Shaping a nanobody against a Sphingomonas EthD family reductase

Our target is an EthD family reductase from Sphingomonas, or possibly one domain of it: MYKIVCLIRRLPGVTPEAFRAHYEGVHAPLALSIMPALRSRVRRYVRRFPDPLAGQVDFDVMMEMWFDDKASHEAALADLSNPDVAARIAADEAHFLDRATMRVFAVEECDSLLP

Our starting binder is this nanobody: QVQLVESGGGLVQAGGSLTLSCVASGRTDSLSAMGWFRQAPGKEREFVAAIRVFLGYTNYADSVKGRFTISRDDAKNTVYLQMNSLKPEETAVYYCAASTLYTGWATAEDYDYWGQGTQVTVSS

Structure prediction before any mutation:
Amino acid sequence: MYKIVCLIRRLPGVTPEAFRAHYEGVHAPLALSIMPALRSRVRRYVRRFPDPLAGQVDFDVMMEMWFDDKASHEAALADLSNPDVAARIAADEAHFLDRATMRVFAVEECDSLLP
Amino acid sequence: QVQLVESGGGLVQAGGSLTLSCVASGRTDSLSAMGWFRQAPGKEREFVAAIRVFLGYTNYADSVKGRFTISRDDAKNTVYLQMNSLKPEETAVYYCAASTLYTGWATAEDYDYWGQGTQVTVSS
């Protein structure tokens, strides 16, 4: 699995509740509806909203997308090469999240052996 | 800060070929895509081609597909635009651009960094 993590901040003036409601009710369904390559290739598409237990948490959601490999990840984003698709995604993001502050990375998982 | 410097523009006859290059310097490790746009006098800046930094996936405007090739030399942070079978209507200033956006490369608004441009003139 090739696993992508995005750390995303809400726009100023958007409450955590409004941010979550928009992501789940509008943005995620929109992406799956107008990006068929994403819909067909993503193995997991999840938003994880933090509930801080200690320390400062400086993002509002950790979004993950899982793909079979690096090539599948790149192919899943192919619909964003259509400027109409890209414009619709960007316009929706402008309602609730700050695109310029996204931190995006792949992860390598190292498991402990547990009893 | 990323700086982009284009080169390779000039005068060419219709049907001819020209290769543009763009060298990126500065904080290039944050770039997700590099691309080429063009602007003819009195017209809006138009997408030509883009290349994704990660795996080198390419995208082209329909008007140039099959004639233009974008490529990247990862070691030199340099992107190239090979332009074949050039037409007089492709006379324009060609701009190199770079994006740090994960999902943005298809429109001019997706690009944070721009070169000064290089003139391409295609004579009939």

We number sequentially along each chain, with no antibody scheme. The structures and binding outcomes are all predictions, untested by experiment.

The site is a largely helical face of the target, with some strand residues alongside. From the binder's CDR2, L55 and Y57 rest on target E74, and N59 on target S81. From CDR3, Y102 lies against target C6, L77 and V104 and hydrogen bonds to H73. Binder T103 and W105 cover target L80, and W105 also hydrogen bonds to S81. Target R99 meets binder L101 and forms a salt bridge with binder D110. Each mutant is built on the best design so far.

We begin with L101->A + G104->A on the binder, and predicted affinity decreases relative to the starting design. L101 lies against target R99, which G104 only grazes, and the mutant has no reliable pose. Alanine may be too short to cover the hydrocarbon part of the arginine, or the methyl added at 104 may crowd the loop.

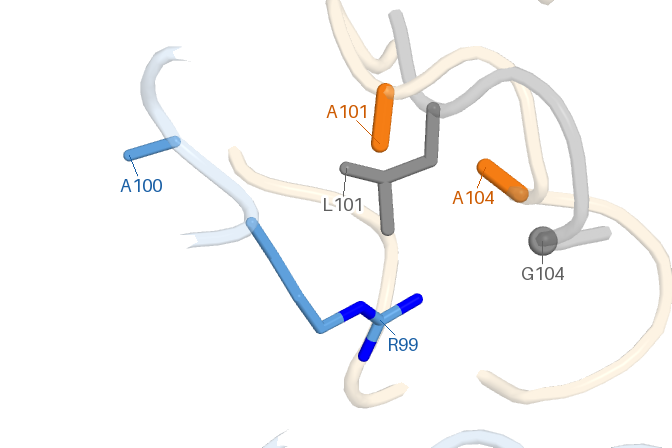
L101->A and G104->A near target R99 and A100, with old side chains in gray, new ones in orange and target residues in blue. Here and below, any dashes link polar atoms that lie close in one sampled model; the description keeps to bonds found in a majority of the models.

Due to F54->W + G104->Y, the modelled interaction is undermined. Binder F54 just brushes target K70, H73 and E74, and G104 brushes R99. With both enlarged, the binder cannot be placed with confidence. A light contact need not mean there is room for a large ring.

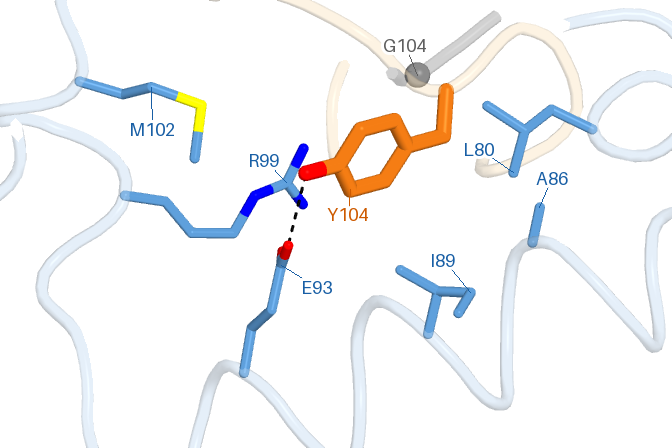
G104->Y among target L80, A86, I89, E93, R99 and M102.

The predicted binding call for F54->H + T58->N is a gain, and we carry both forward. H54 gives up the phenylalanine's faint contacts, while N58 just reaches target E74, which threonine did not. That hardly explains the gain. In this design, binder L55 and Y57 both sit against target H73 and hydrogen bond to K70, so CDR2 may simply settle better.

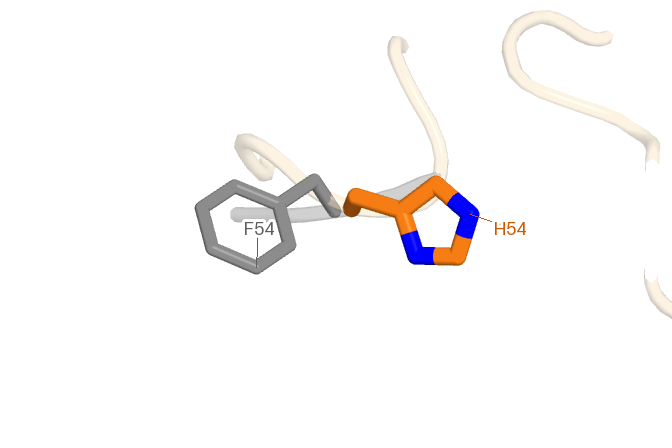
F54->H, with the old binder laid onto the new pose and no target residue close enough to draw.

With N59->Y + L101->P, predicted affinity falls far below the best design so far. Binder N59 hydrogen bonds to target S81 and L101 leans on R99, but the mutant finds no convincing placement. Tyrosine may be too long for that hydrogen bond, and proline may distort CDR3.

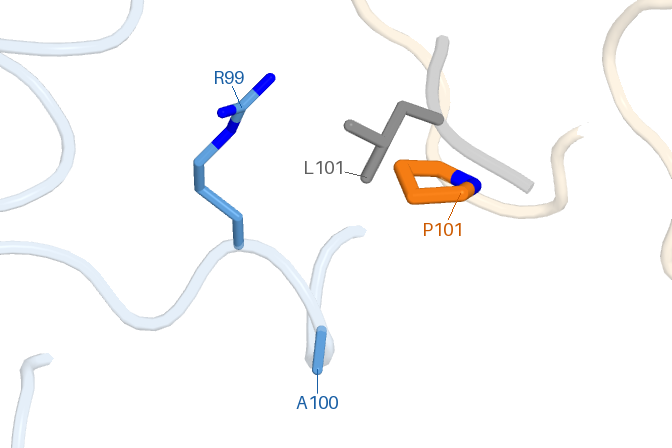
L101->P beside target R99 and A100.

Through G104->N + D110->P, the computed interaction is badly weakened. Both binder positions face target R99, G104 lightly and D110 through its salt bridge, and the new pose is uncertain. Proline cannot pair with a charge, and asparagine may not fit where glycine does.

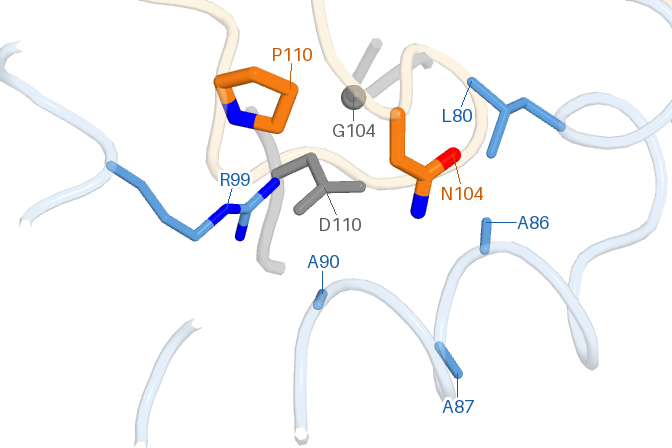
G104->N and D110->P with target L80, A86, A87, A90 and R99.

For N58->T + A106->G, the prediction is a large loss. Binder position 58 loses its slight touch on target E74, and 106 loses its packing on S81. The binder shifts, bringing L55 against target E74 and giving T103 a backbone hydrogen bond to R99, but these do not compensate. Undoing T58->N may cost something, as may removing alanine's methyl.

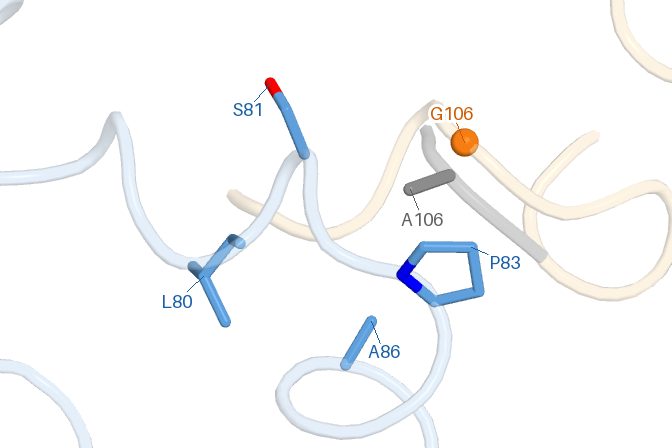
A106->G near target L80, S81, P83 and A86.

Put Y57->K + W105->F on the binder, and expected affinity drops sharply. Y57 lies across target K70, H73 and E74, hydrogen bonding to H73 and the K70 backbone. W105 covers target L77 and L80 and hydrogen bonds to S81. No dependable pose remains. Lysine lacks the flat ring and phenylalanine lacks a hydrogen bond donor, so each probably does only part of the job.

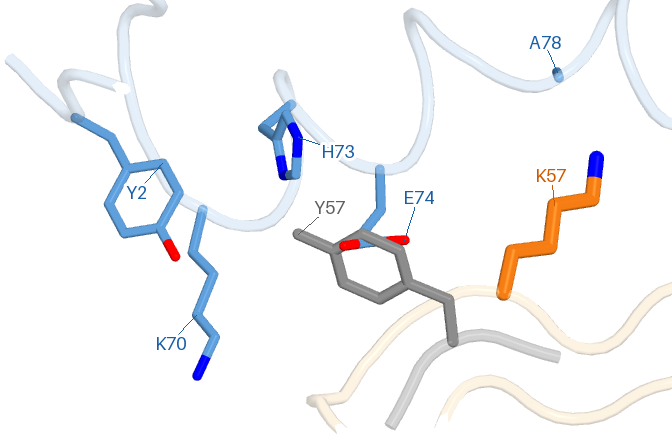
Y57->K with target Y2, K70, H73, E74 and A78.

Owing to L101->G + A106->G, the predicted interaction suffers heavily. These mutations strip away the binder side chains that meet target R99 and S81, and the docking becomes unclear. The glycines plausibly leave gaps and also make CDR3 floppier.

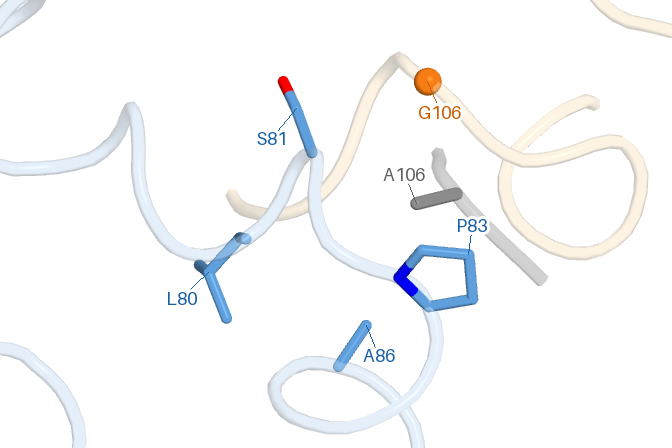
A106->G alongside target L80, S81, P83 and A86.

The computed call for L101->E + T103->S is a steep loss. Binder L101 rests on target R99 and T103 on L80, and the mutant has no trustworthy pose. Glutamate beside arginine sounds attractive, but nonpolar cover may matter more here. Serine also lacks the threonine methyl that could lie against L80.

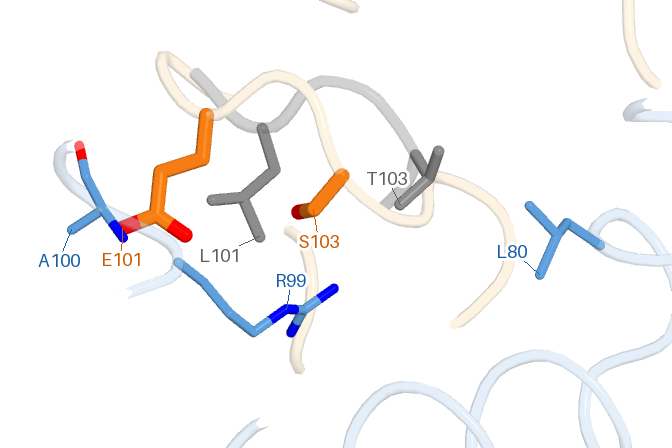
L101->E and T103->S, laid onto the earlier design's pose, with target L80, R99 and A100.

With L101->R + G104->D, modelled affinity is far lower than in the best design so far. Two uncharged binder residues next to target R99 become charged, and the binder no longer settles. Arginine could repel R99, while aspartate adds bulk at the glycine. Since neither charge at 101 succeeds in these pairs, I suspect leucine's shape and greasiness are what count.

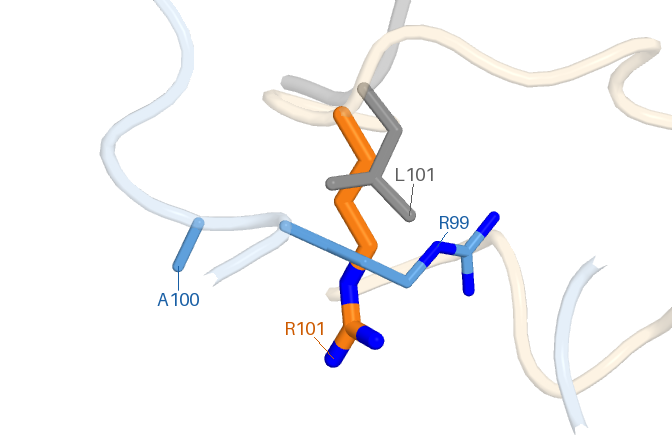
L101->R, laid onto the earlier design's pose, next to target R99 and A100.

Due to L55->F + D110->E, the interaction is predicted to weaken. Binder F55 lies on target H73 and E74, whereas leucine has H73 and a backbone hydrogen bond to K70. E110 keeps the salt bridge to target R99. Binder Y57 also gains target A78, and T103 a backbone hydrogen bond to R99. These contacts do not explain the loss, though the longer acid might hold the bridge in poorer geometry.

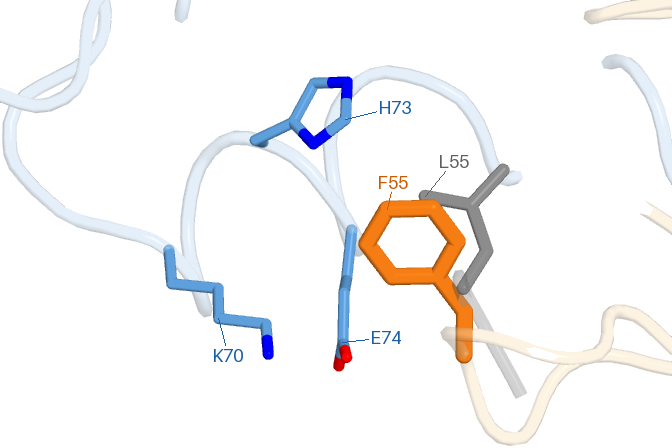
L55->F, with the old binder laid onto the new pose, beside target K70, H73 and E74.

The modelled verdict on R52->N + L55->Y is a loss. Binder Y55 spreads over target K70, H73, E74 and L77 and hydrogen bonds to H73, while N52 loses arginine's light touch on L77. The pose moves, and binder T103 gains a backbone hydrogen bond to target R99. Broader contact is not enough here, perhaps because R52 helps to support the loops.

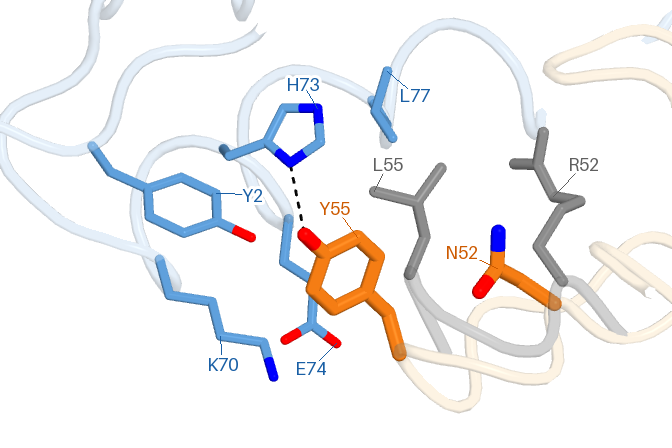
L55->Y and R52->N, with the old binder laid onto the new pose, among target Y2, K70, H73, E74 and L77.

With R52->I + Y102->V, predicted affinity plunges. Binder R52 only skims target L77, but Y102 nestles against M65, H73, L77 and V104 and hydrogen bonds to H73. The mutant yields no credible complex. Valine has neither the reach nor the hydroxyl, which makes it the likelier cause, although R52 changes too.

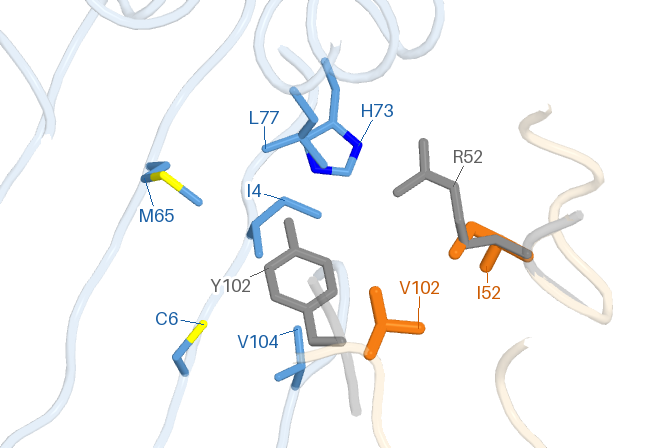
Y102->V and R52->I, laid onto the earlier design's pose, with target I4, C6, M65, H73, L77 and V104.

Through L55->D + Y57->I, the expected interaction is severely undermined. Both original binder residues lie against target H73 and hydrogen bond to K70, and without them the placement is unresolved. Aspartate puts a negative charge near target E74, and isoleucine offers neither ring nor hydroxyl. Either could unseat CDR2.

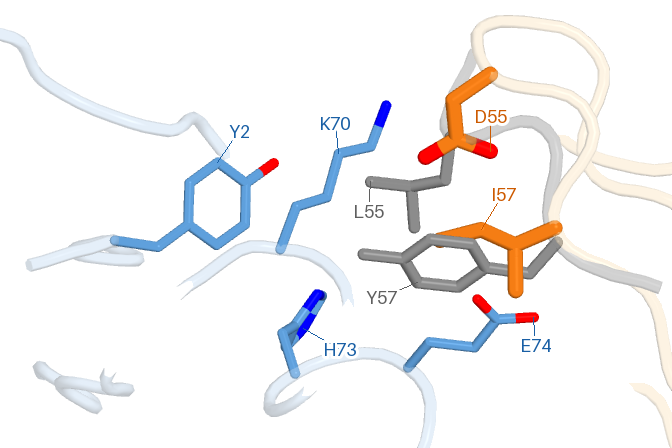
L55->D and Y57->I, laid onto the earlier design's pose, with target Y2, K70, H73 and E74.

The predicted call for T103->D + D110->Y is a major loss. Binder T103 sits on target L80 and D110 pairs with R99, and no firm pose survives. We are probably pressing a charge against a leucine while removing the arginine's charged partner.

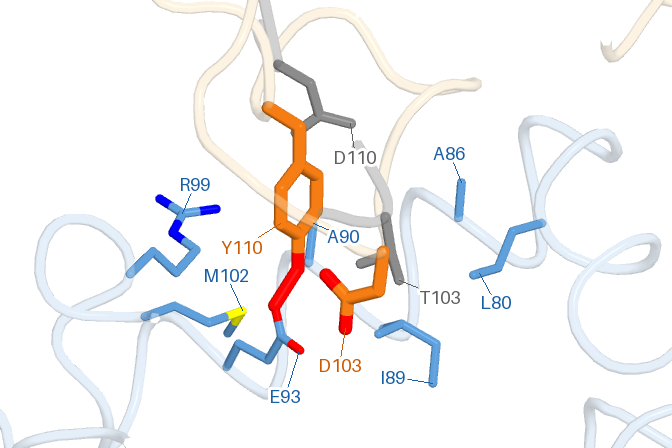
T103->D and D110->Y among target L80, A86, I89, A90, E93, R99 and M102.

With L55->F + A106->L, predicted affinity rises far above the best design so far, and we keep both. Binder F55 trades the backbone hydrogen bond to target K70 for packing across H73, E74 and L77. L106 keeps target S81 and extends to P83. Binder G56 and Y57 gain backbone hydrogen bonds with target E74, and Y57 now rests on L77. Larger nonpolar side chains seem to fill out both edges of the site. Remember that F55 loses when paired with E110, so the partner mutation matters, and we cannot credit either change alone.

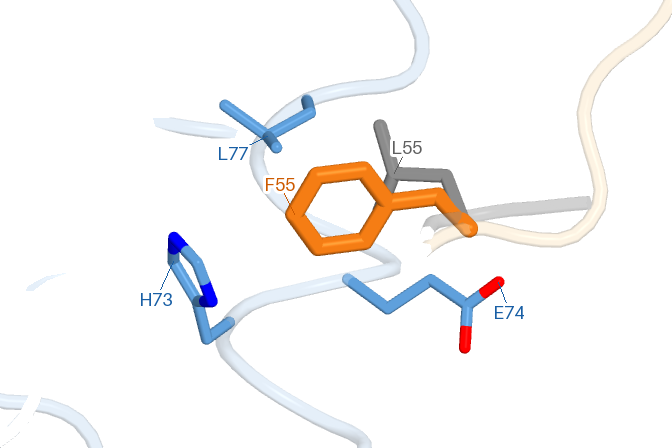
L55->F, with the old binder laid onto the new pose, against target H73, E74 and L77.

Due to Y102->A + L106->V, the computed interaction is greatly diminished. Binder Y102 meets target M65, H73, L77 and V104, L106 meets S81 and P83, and the trimmed binder has no well-defined position. Alanine presumably leaves the tyrosine's niche empty, and valine may fall short of P83.

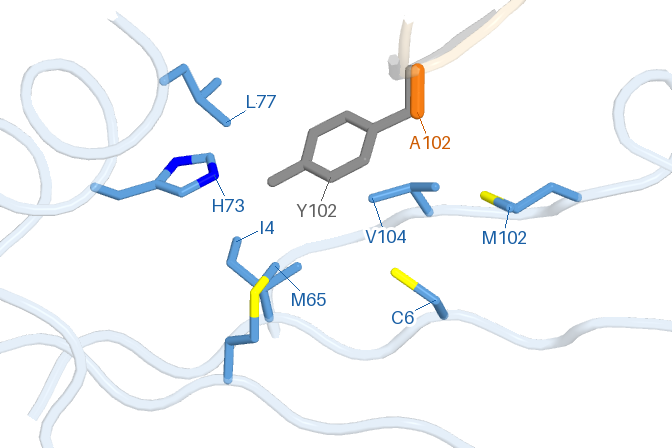
Y102->A, laid onto the earlier design's pose, with target I4, C6, M65, H73, L77, M102 and V104.

For T103->S + D110->K, the binding prediction is a heavy loss. Binder T103 now touches target L80 and I89 and hydrogen bonds to E93 and R99, while D110 holds its salt bridge. The mutant's pose is indeterminate. Serine keeps the hydroxyl but drops the methyl, and lysine would face R99 with a like charge.

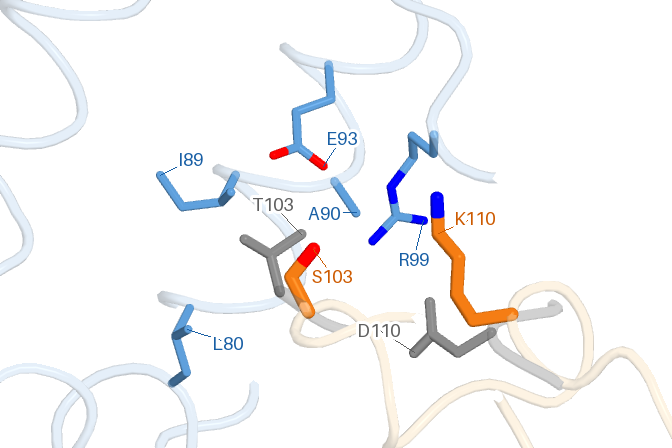
T103->S and D110->K, laid onto the earlier design's pose, with target L80, I89, A90, E93 and R99.

The best design overall carries F54->H + L55->F + T58->N + A106->L. It is predicted to bind far better than the start, with moderate confidence in its interface. Here is its sequence: QVQLVESGGGLVQAGGSLTLSCVASGRTDSLSAMGWFRQAPGKEREFVAAIRVHFGYNNYADSVKGRFTISRDDAKNTVYLQMNSLKPEETAVYYCAASTLYTGWLTAEDYDYWGQGTQVTVSS

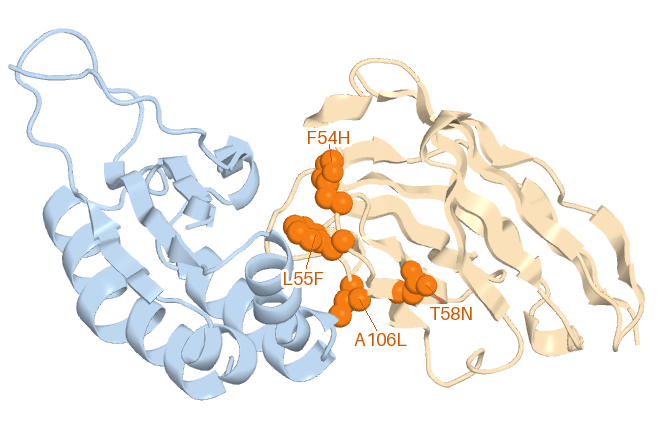
The final complex, with the target in pale blue, the binder in pale orange and side chains that differ from the start as orange spheres.

So what does this target want? Since the mutations come in pairs, each preference is an inference. In CDR3, the predictions favor tyrosine at 102, reaching target M65, L77 and V104 and hydrogen bonding to H73. They favor threonine at 103, whose mixed character suits nonpolar L80 and I89 as well as charged E93 and R99. Binder 104 seems best left as glycine, with tryptophan at 105 and leucine at 106 covering the target's L80, S81 and P83. Target R99 appears to want both nonpolar cover, from binder L101, and a short acid, D110.

In CDR2, the predictions favor the rings of F55 and Y57 along the target helix from H73 to A78, with N59 hydrogen bonding at target S81. Binder H54 and N58 come with a predicted gain despite little direct contact.

They disfavor shrinking the side chains that pack, losing the aromatic rings, adding glycine or proline to CDR3, placing charges at binder 55, 101 or 103, enlarging G104, and giving up the salt bridge. The largest predicted gain comes from keeping those central contacts and extending nonpolar packing at their edges.